Side-chain changes in a minibinder against a Rubrobacter phosphatase-domain protein

The target is a phosphotyrosine protein phosphatase I domain-containing protein from Rubrobacter. The site considered here spans helices and loops that mix charged, polar and hydrophobic side chains.

Target sequence: MLFVCRANVCRSPMAEWMFNALAGEVGEGFQAQSAGVAAREGFDMAPRTRDVLHELGYPAGEHRSRSVSGEAFREADVVLTMSRRQSAALAERFGEERKVSTLAEFAGDFAEPDIADPYGMTIFHYRTAARRIDRCVRRVLERLSEGDYPRGD

Starting sequence of the 88-residue minibinder: MSEEEEREELEEFLRHLEFIIDDLEEQIQDRETKAVQLVEFVLSSNLSAAEYEEIRRSGERVAASIVRLEAKLAAAKAAREEVRRRLR

In silico complex, binder last:
Amino acid sequence: MLFVCRANVCRSPMAEWMFNALAGEVGEGFQAQSAGVAAREGFDMAPRTRDVLHELGYPAGEHRSRSVSGEAFREADVVLTMSRRQSAALAERFGEERKVSTLAEFAGDFAEPDIADPYGMTIFHYRTAARRIDRCVRRVLERLSEGDYPRGD
Amino acid sequence: MSEEEEREELEEFLRHLEFIIDDLEEQIQDRETKAVQLVEFVLSSNLSAAEYEEIRRSGERVAASIVRLEAKLAAAKAAREEVRRRLR
């Protein structure tokens, strides 16, 4: 599982840490990583990202931002982005359209496929993004636990 | 440098410019979305004076960012057109 946003300091680290904490609770072998389509390398998650993870009861350990590499993309079974534009960009770059979708759509929200970037906004905007990502990640884990994966056939 | 090598370098540079342009367009769209969200937040919330000032400062940063990004986008598009001209 690979979560992707733009810079890999807000939305995709939220999803990564939430997913790994929840997957650990159910004892499944699912693991996630995160990256950005235009990330600078080696930065920690944004301070407000860490704050809202803790507010929701999730751990938030060390994070180092990274760009999506070809290796990371190919190794991931499922790639979930924070926007349709990001999904389209990854599909064009790497050509494996079937494993790429937005987090929201994979979680069943086709009416609102994009999760807004809270960077540079207020703590309220970070909380809104975090609560939405939390709901989506819980639904994703539910799908995976039921064996509902994108099919390669 | 051979003519073929020069062409290959220009084509690689063009691909780089296309990535930069796509990234800048996404950043501008993001900032426009944020501007709308700030207005919606003000209209839908009972804000203290301190909260309103934070929103106002955020709006100023968003507006300034759009101006800078649009200048970078225009420059990148001009560079793309020059590279396209040389490849024809």
């Amino acid at each position: 599982m690979l979560f992707v946003c733009r810079a890999n300091v807000c939305r995709s680290p939220m999803a990564e840490w939430m997913f790994n904490a929840l997957a650990g609770e159910v004892g499944e072998g699912f693991q996630a990583q995160s990256a950005g389509v235009a990330a600078r390398e080696g930065f920690d998650m944004a301070p407000r990202t860490r704050d809202v993870l803790h507010e929701l009861g999730y751990p938030a350990g060390e994070h180092r931002s990274r760009s999506v590499s070809g290796e990371a993309f190919r190794e991931a079974d499922v790639v979930l982005t924070m926007s349709r534009r990001q999904s389209a960009a990854l599909a064009e770059r790497f050509g494996e359209e079937r494993k790429v979708s937005t987090l929201a759509e994979f979680a069943g929200d086709f009416a609102e496929p994009d999760i807004a970037d809270p960077y540079g906004m207020t703590i309220f905007h970070y909380r809104t993004a975090a609560r939405r990502i939390d709901r989506c990640v819980r639904r994703v884990l539910e799908r995976l636990s039921e064996g509902d994966y994108p099919r390669g056939d | 440098m051979s003519e073929e090598e020069e062409r290959e370098e220009l084509e690689e540079f063009l691909r780089h410019l296309e990535f930069i342009i796509d990234d800048l367009e996404e950043q501008i769209q993001d900032r426009e979305t944020k501007a709308v969200q700030l207005v919606e937040f003000v209209l839908s919330s009972n804000l203290s004076a301190a909260e309103y000032e934070e929103i106002r400062r955020s709006g100023e940063r968003v507006a300034a960012s759009i101006v800078r990004l649009e200048a970078k986008l225009a420059a990148a598009k001009a560079a793309r057109e020059e590279v396209r001209r040389r490849l024809r």

All structures and outcomes are computed rather than measured, with each effect inferred by comparing predicted interfaces. Every variant is built from the working design, the best so far, and replaces it only if judged better. The starting design has no reliable placement on the target.

The first design, p.Phe19Tyr with p.Glu26Ile, is set against the start, and its predicted binding is indistinguishable. Adding a hydroxyl and exchanging an acid for a branched hydrocarbon, both on binder helix 1, leaves the placement uncertain. Neither change is kept.

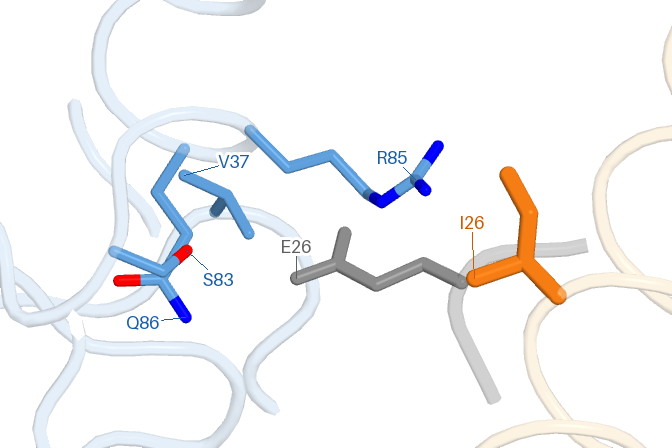
Binder change p.Glu26Ile is shown with target Val37, Ser83, Arg85 and Gln86, the old side chain in gray, the new in orange and target residues in blue. The close-ups each come from a single predicted structure, whose polar contacts are dashed; only those that persist from model to model count as bonds in the text.

If p.Asp23Ser and p.Phe41Trp were made, binding would probably be compromised. Helix 1 loses a negative charge and gains a larger ring, but no dependable contacts emerge to explain the decline.

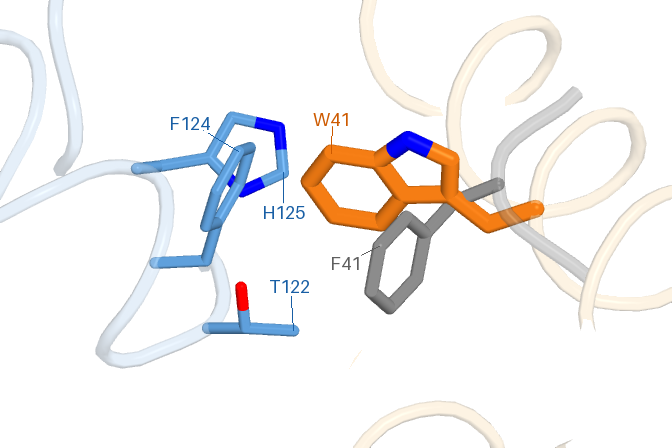
Change p.Phe41Trp is shown with target Thr122, Phe124 and His125, the old binder overlaid on the new pose.

The next design carries p.Asp23Trp and p.Asp30Lys and is the weaker predicted binder. Two helix 1 acids give way to an indole and a positive charge; with the placement unresolved, neither can be singled out.

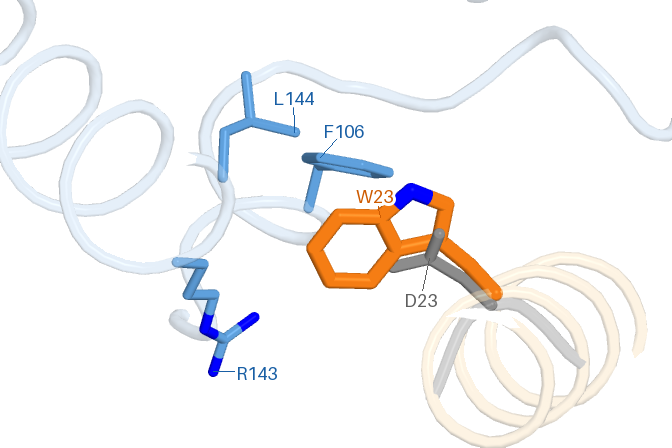
Change p.Asp23Trp is shown with target Phe106, Arg143 and Leu144, the old binder overlaid on the new pose.

For p.Asp30His with p.Phe41Tyr, the computed call is weakened binding. An imidazole replaces a carboxylate and the ring at binder position 41 gains a hydroxyl, without yielding a defined interface.

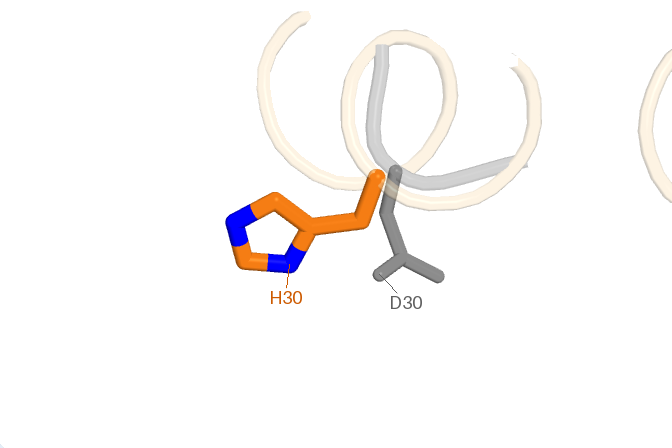
Change p.Asp30His is shown with the old binder overlaid on the new pose and no target residue near enough to draw.

Combining p.Glu25Met and p.Arg61Leu hurts predicted binding. Each binder helix trades a charged side chain for a hydrophobic one, and neither new residue finds an identifiable partner.

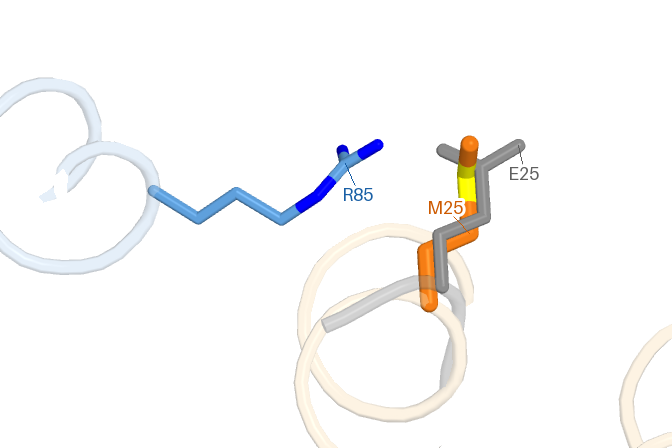
Change p.Glu25Met is shown with target Arg85, the old binder overlaid on the new pose.

When p.Phe41Glu with p.Ser58Asn is set against the working design, its modelled binding is inferior. An acid replaces a ring on helix 1 and an amide replaces a hydroxyl on helix 2, but the complex is too uncertain to interpret.

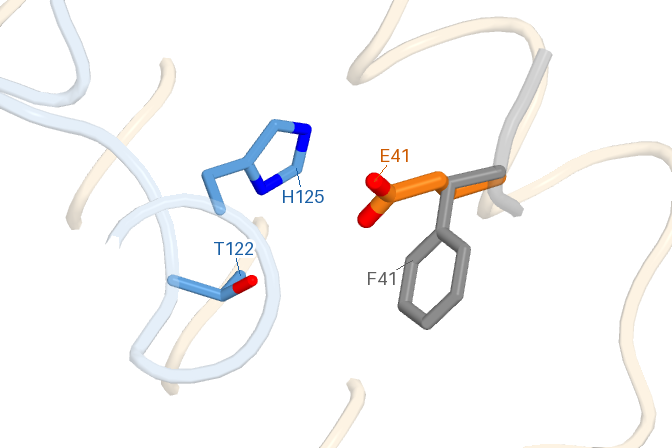
Change p.Phe41Glu is shown with target Thr122 and His125, the old binder overlaid on the new pose.

With p.Glu25Leu and p.Leu38Phe, binding would be expected to suffer. The extra hydrophobic bulk on helix 1 does not settle the binder on the target.

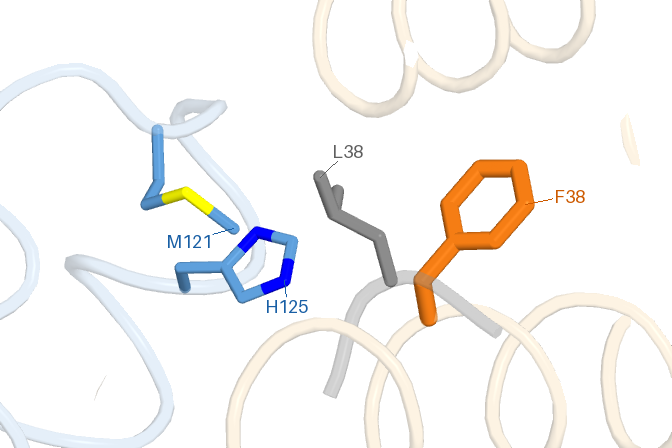
Change p.Leu38Phe is shown with target Met121 and His125.

A design built with p.Glu26Asp and p.Lys34Tyr is the weaker binder in the prediction. It shortens one helix 1 acid and swaps a positive charge for a phenol, and there are no trustworthy contacts to separate the two effects.

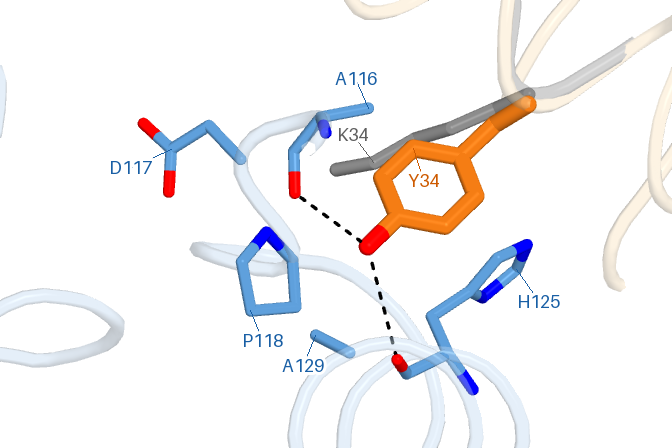
Change p.Lys34Tyr is shown with target Asp117, Pro118 and His125, the old binder overlaid on the new pose.

For p.Asp23Glu with p.Arg61Ala, the prediction is weakened binding. A longer acid on helix 1 and a trimmed side chain on helix 2 leave the orientation in doubt. The starting sequence remains the working design.

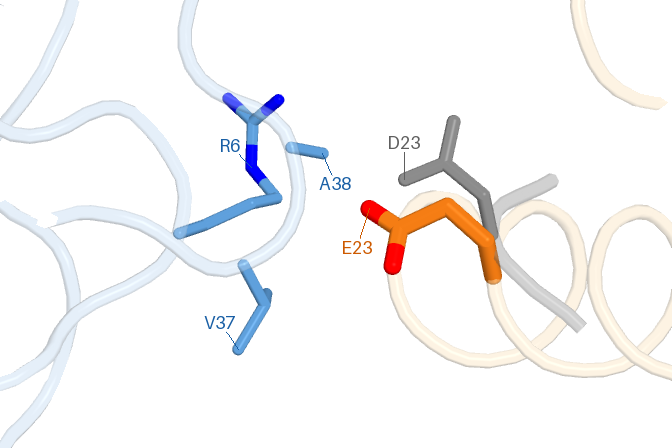
Change p.Asp23Glu is shown with target Arg6, Val37 and Ala38.

Pairing p.Asp22Leu with p.Phe41Tyr helps predicted binding. The binder now adopts a well-defined position, with Leu22 resting on target Ala88 and Ala89 and Tyr41 lying against target Thr122, Phe124 and His125. The alanine methyl groups plausibly suit leucine better than a carboxylate, while the second patch offers tyrosine aromatic neighbours. Tyr41 also appeared in a less favored design, alongside His30, so it is no guarantee of a gain, and the credit belongs to the pair. Both changes enter the working design.

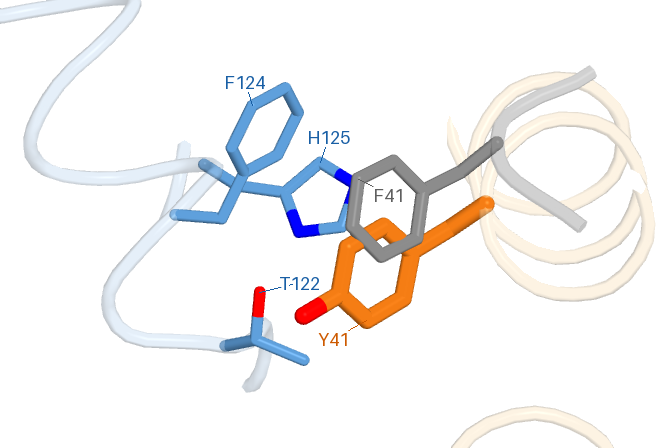
Change p.Phe41Tyr is shown with target Thr122, Phe124 and His125.

If p.Asp23Phe and p.Glu26Pro were added, binding would be expected to fall sharply. Beforehand, binder Asp23 forms a salt bridge with target Arg6, while binder Glu26 hydrogen-bonds to target Ser83 and Gln86 and lies against Arg85 and Gln86. Afterwards, the binder has no reliable placement. Neither new side chain can supply those polar bonds, and proline may also distort the helix. The pair is discarded.

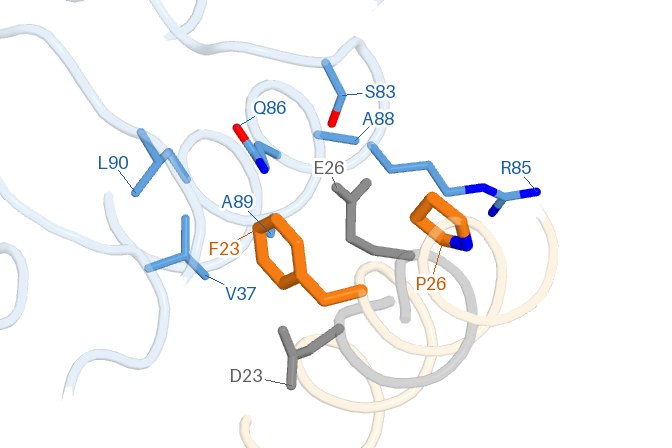
Changes p.Asp23Phe and p.Glu26Pro are shown with target Val37, Ser83, Arg85 and Gln86, the variant overlaid on the earlier pose.

The p.Asp30Asn design is a much weaker predicted binder. Binder Asp30 sits close to target Asp117, so a neutral amide might be expected to relieve repulsion, yet the defined placement is lost. The contacts do not explain this, and the working design retains Asp30.

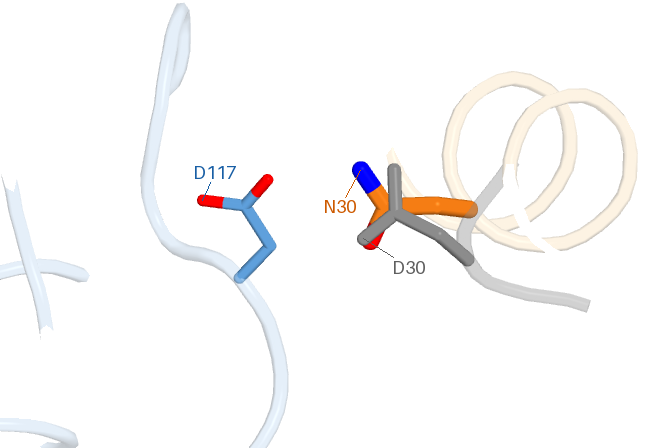
Change p.Asp30Asn is shown with target Asp117.

For p.Glu26Asp alone, the computed call is greatly improved binding. Like the glutamate, binder Asp26 hydrogen-bonds to target Ser83 and Gln86 and rests against Arg85 and Gln86. Since the partners are the same, the gain may come from geometry: a side chain one methylene shorter has less flexibility to lose and could let the helix seat more closely. The earlier design containing Asp26 also had Tyr34 and lacked Leu22 and Tyr41, so the benefit appears to depend on context. The change is carried forward.

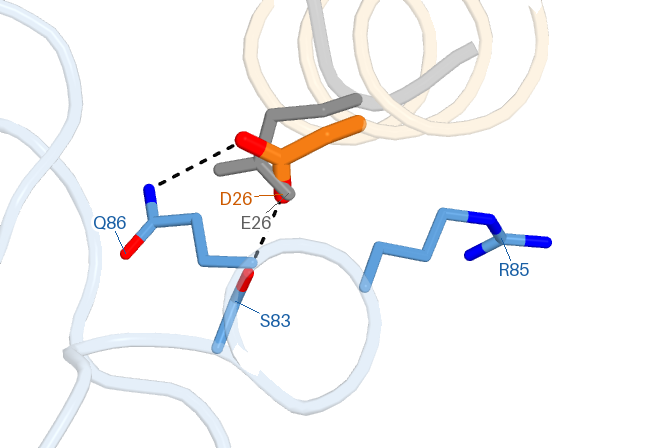
Change p.Glu26Asp is shown with target Ser83, Arg85 and Gln86.

The p.Arg15Ile change severely hurts predicted binding. At this helix 1 position, both side chains only graze target Glu92, so direct contact does not account for so large an effect. Loss of longer-range attraction to that acid, or a poorer fit of β-branched isoleucine in the helix, may contribute. Arg15 stays.

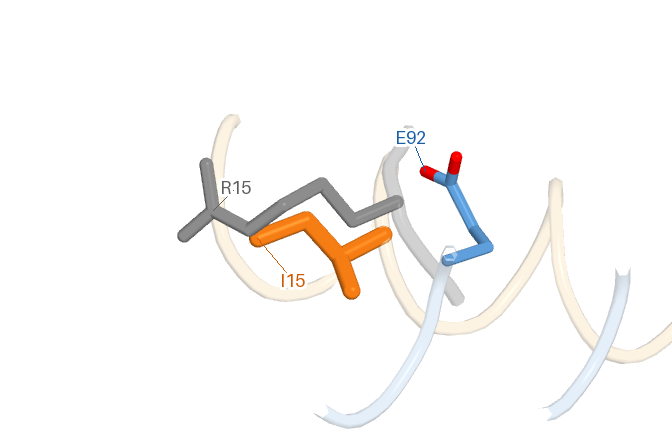
Change p.Arg15Ile is shown with target Glu92.

The p.Glu54Arg variant is set against the working design, and its predicted binding is about the same. Neither residue at this helix 2 position keeps a consistent contact with the target, which may be why the charge reversal is tolerated. It is not adopted.

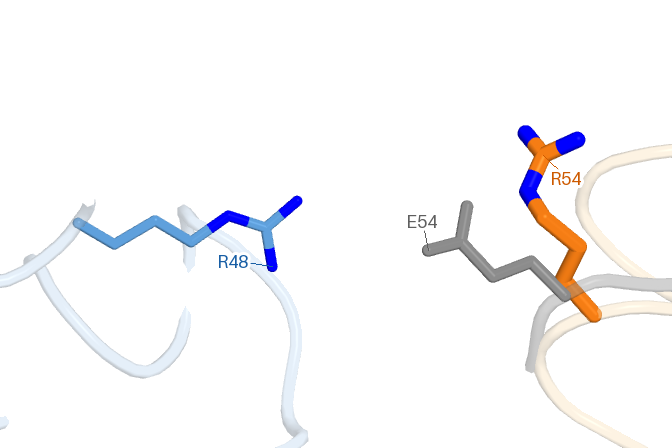
Change p.Glu54Arg is shown with target Arg48.

If p.Glu18Asn and p.Asp30Asn were made together, binding would be expected to improve. Binder Glu18 simply lies against target Glu92, whereas Asn18 keeps that contact and adds a hydrogen bond. Binder Asn30 likewise hydrogen-bonds to target Asp117, where two negative charges previously met. Amides can donate hydrogen bonds to carboxylates, which offers a likely rationale. However, Asn30 alone was strongly disfavored when the binder still had Glu26, so any benefit may require Asp26, Asn18 or both. The two changes are kept.

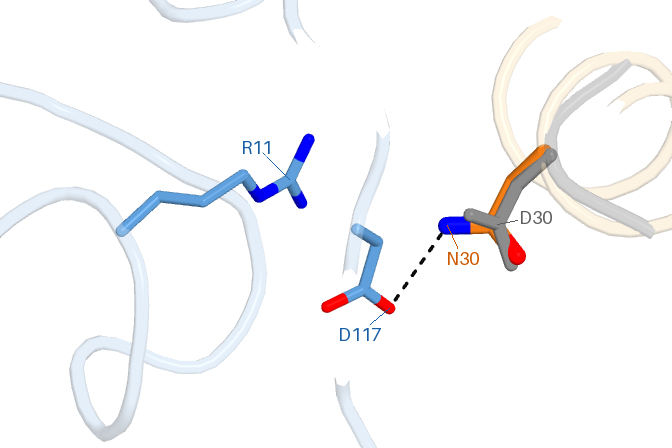
Change p.Asp30Asn is shown with target Arg11 and Asp117.

Built from this working design, p.Lys72Glu gives a far weaker predicted binder. Lys72, on binder helix 2, has no persistent target contact, yet its replacement leaves the whole placement uncertain. The contacts offer no explanation, although added negative charge on an already acidic binder could act indirectly. The change is dropped.

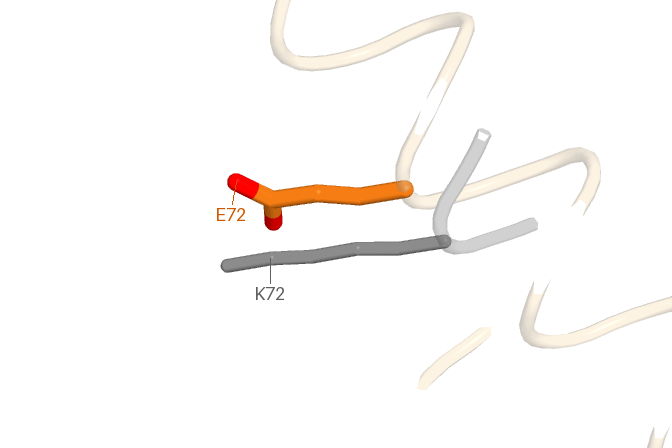
Change p.Lys72Glu is shown with no target residue near enough to draw.

The best design overall carries p.Glu18Asn, p.Asp22Leu, p.Glu26Asp, p.Asp30Asn and p.Phe41Tyr. Its interface is confidently modelled, and its predicted binding is far better than that of the start.

Final sequence: MSEEEEREELEEFLRHLNFIILDLEDQIQNRETKAVQLVEYVLSSNLSAAEYEEIRRSGERVAASIVRLEAKLAAAKAAREEVRRRLR

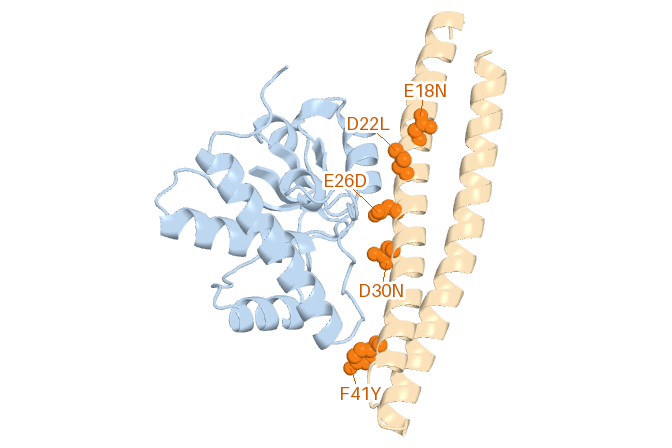
The final complex is shown with the target in pale blue, the binder in pale orange and the side chains that differ from the start as orange spheres.

Against this target, the predictions favor a single binder helix with hydrophobic contacts flanking a polar centre. On one side, binder Leu22 covers target Ala88 and Ala89, and binder Phe19 meets target Val37, Ala89 and Arg93. On the other, the aromatic Tyr41 lies on target Thr122, Phe124 and His125, supported by binder Leu38 on target Met121 and binder Gln37 on target His125.

In the centre, the favored residue at binder position 26 is a short acid facing target Ser83 and Gln86, the only gain traced to a single change. Binder acids Asp23 and Glu25 pair with target Arg6 and Arg85, respectively, and binder Gln27 also rests on Arg6. Binder Lys34 forms a salt bridge with target Asp117 and a hydrogen bond to the backbone of target Tyr119. Opposite target Glu92 and Asp117, neutral amides at binder positions 18 and 30 are favored together, with Asp26 present. The predictions argue against replacing the acids at binder positions 23 and 26 jointly with phenylalanine and proline, and against Ile15 or Glu72, which show that a position with little or no target contact is not necessarily free to vary.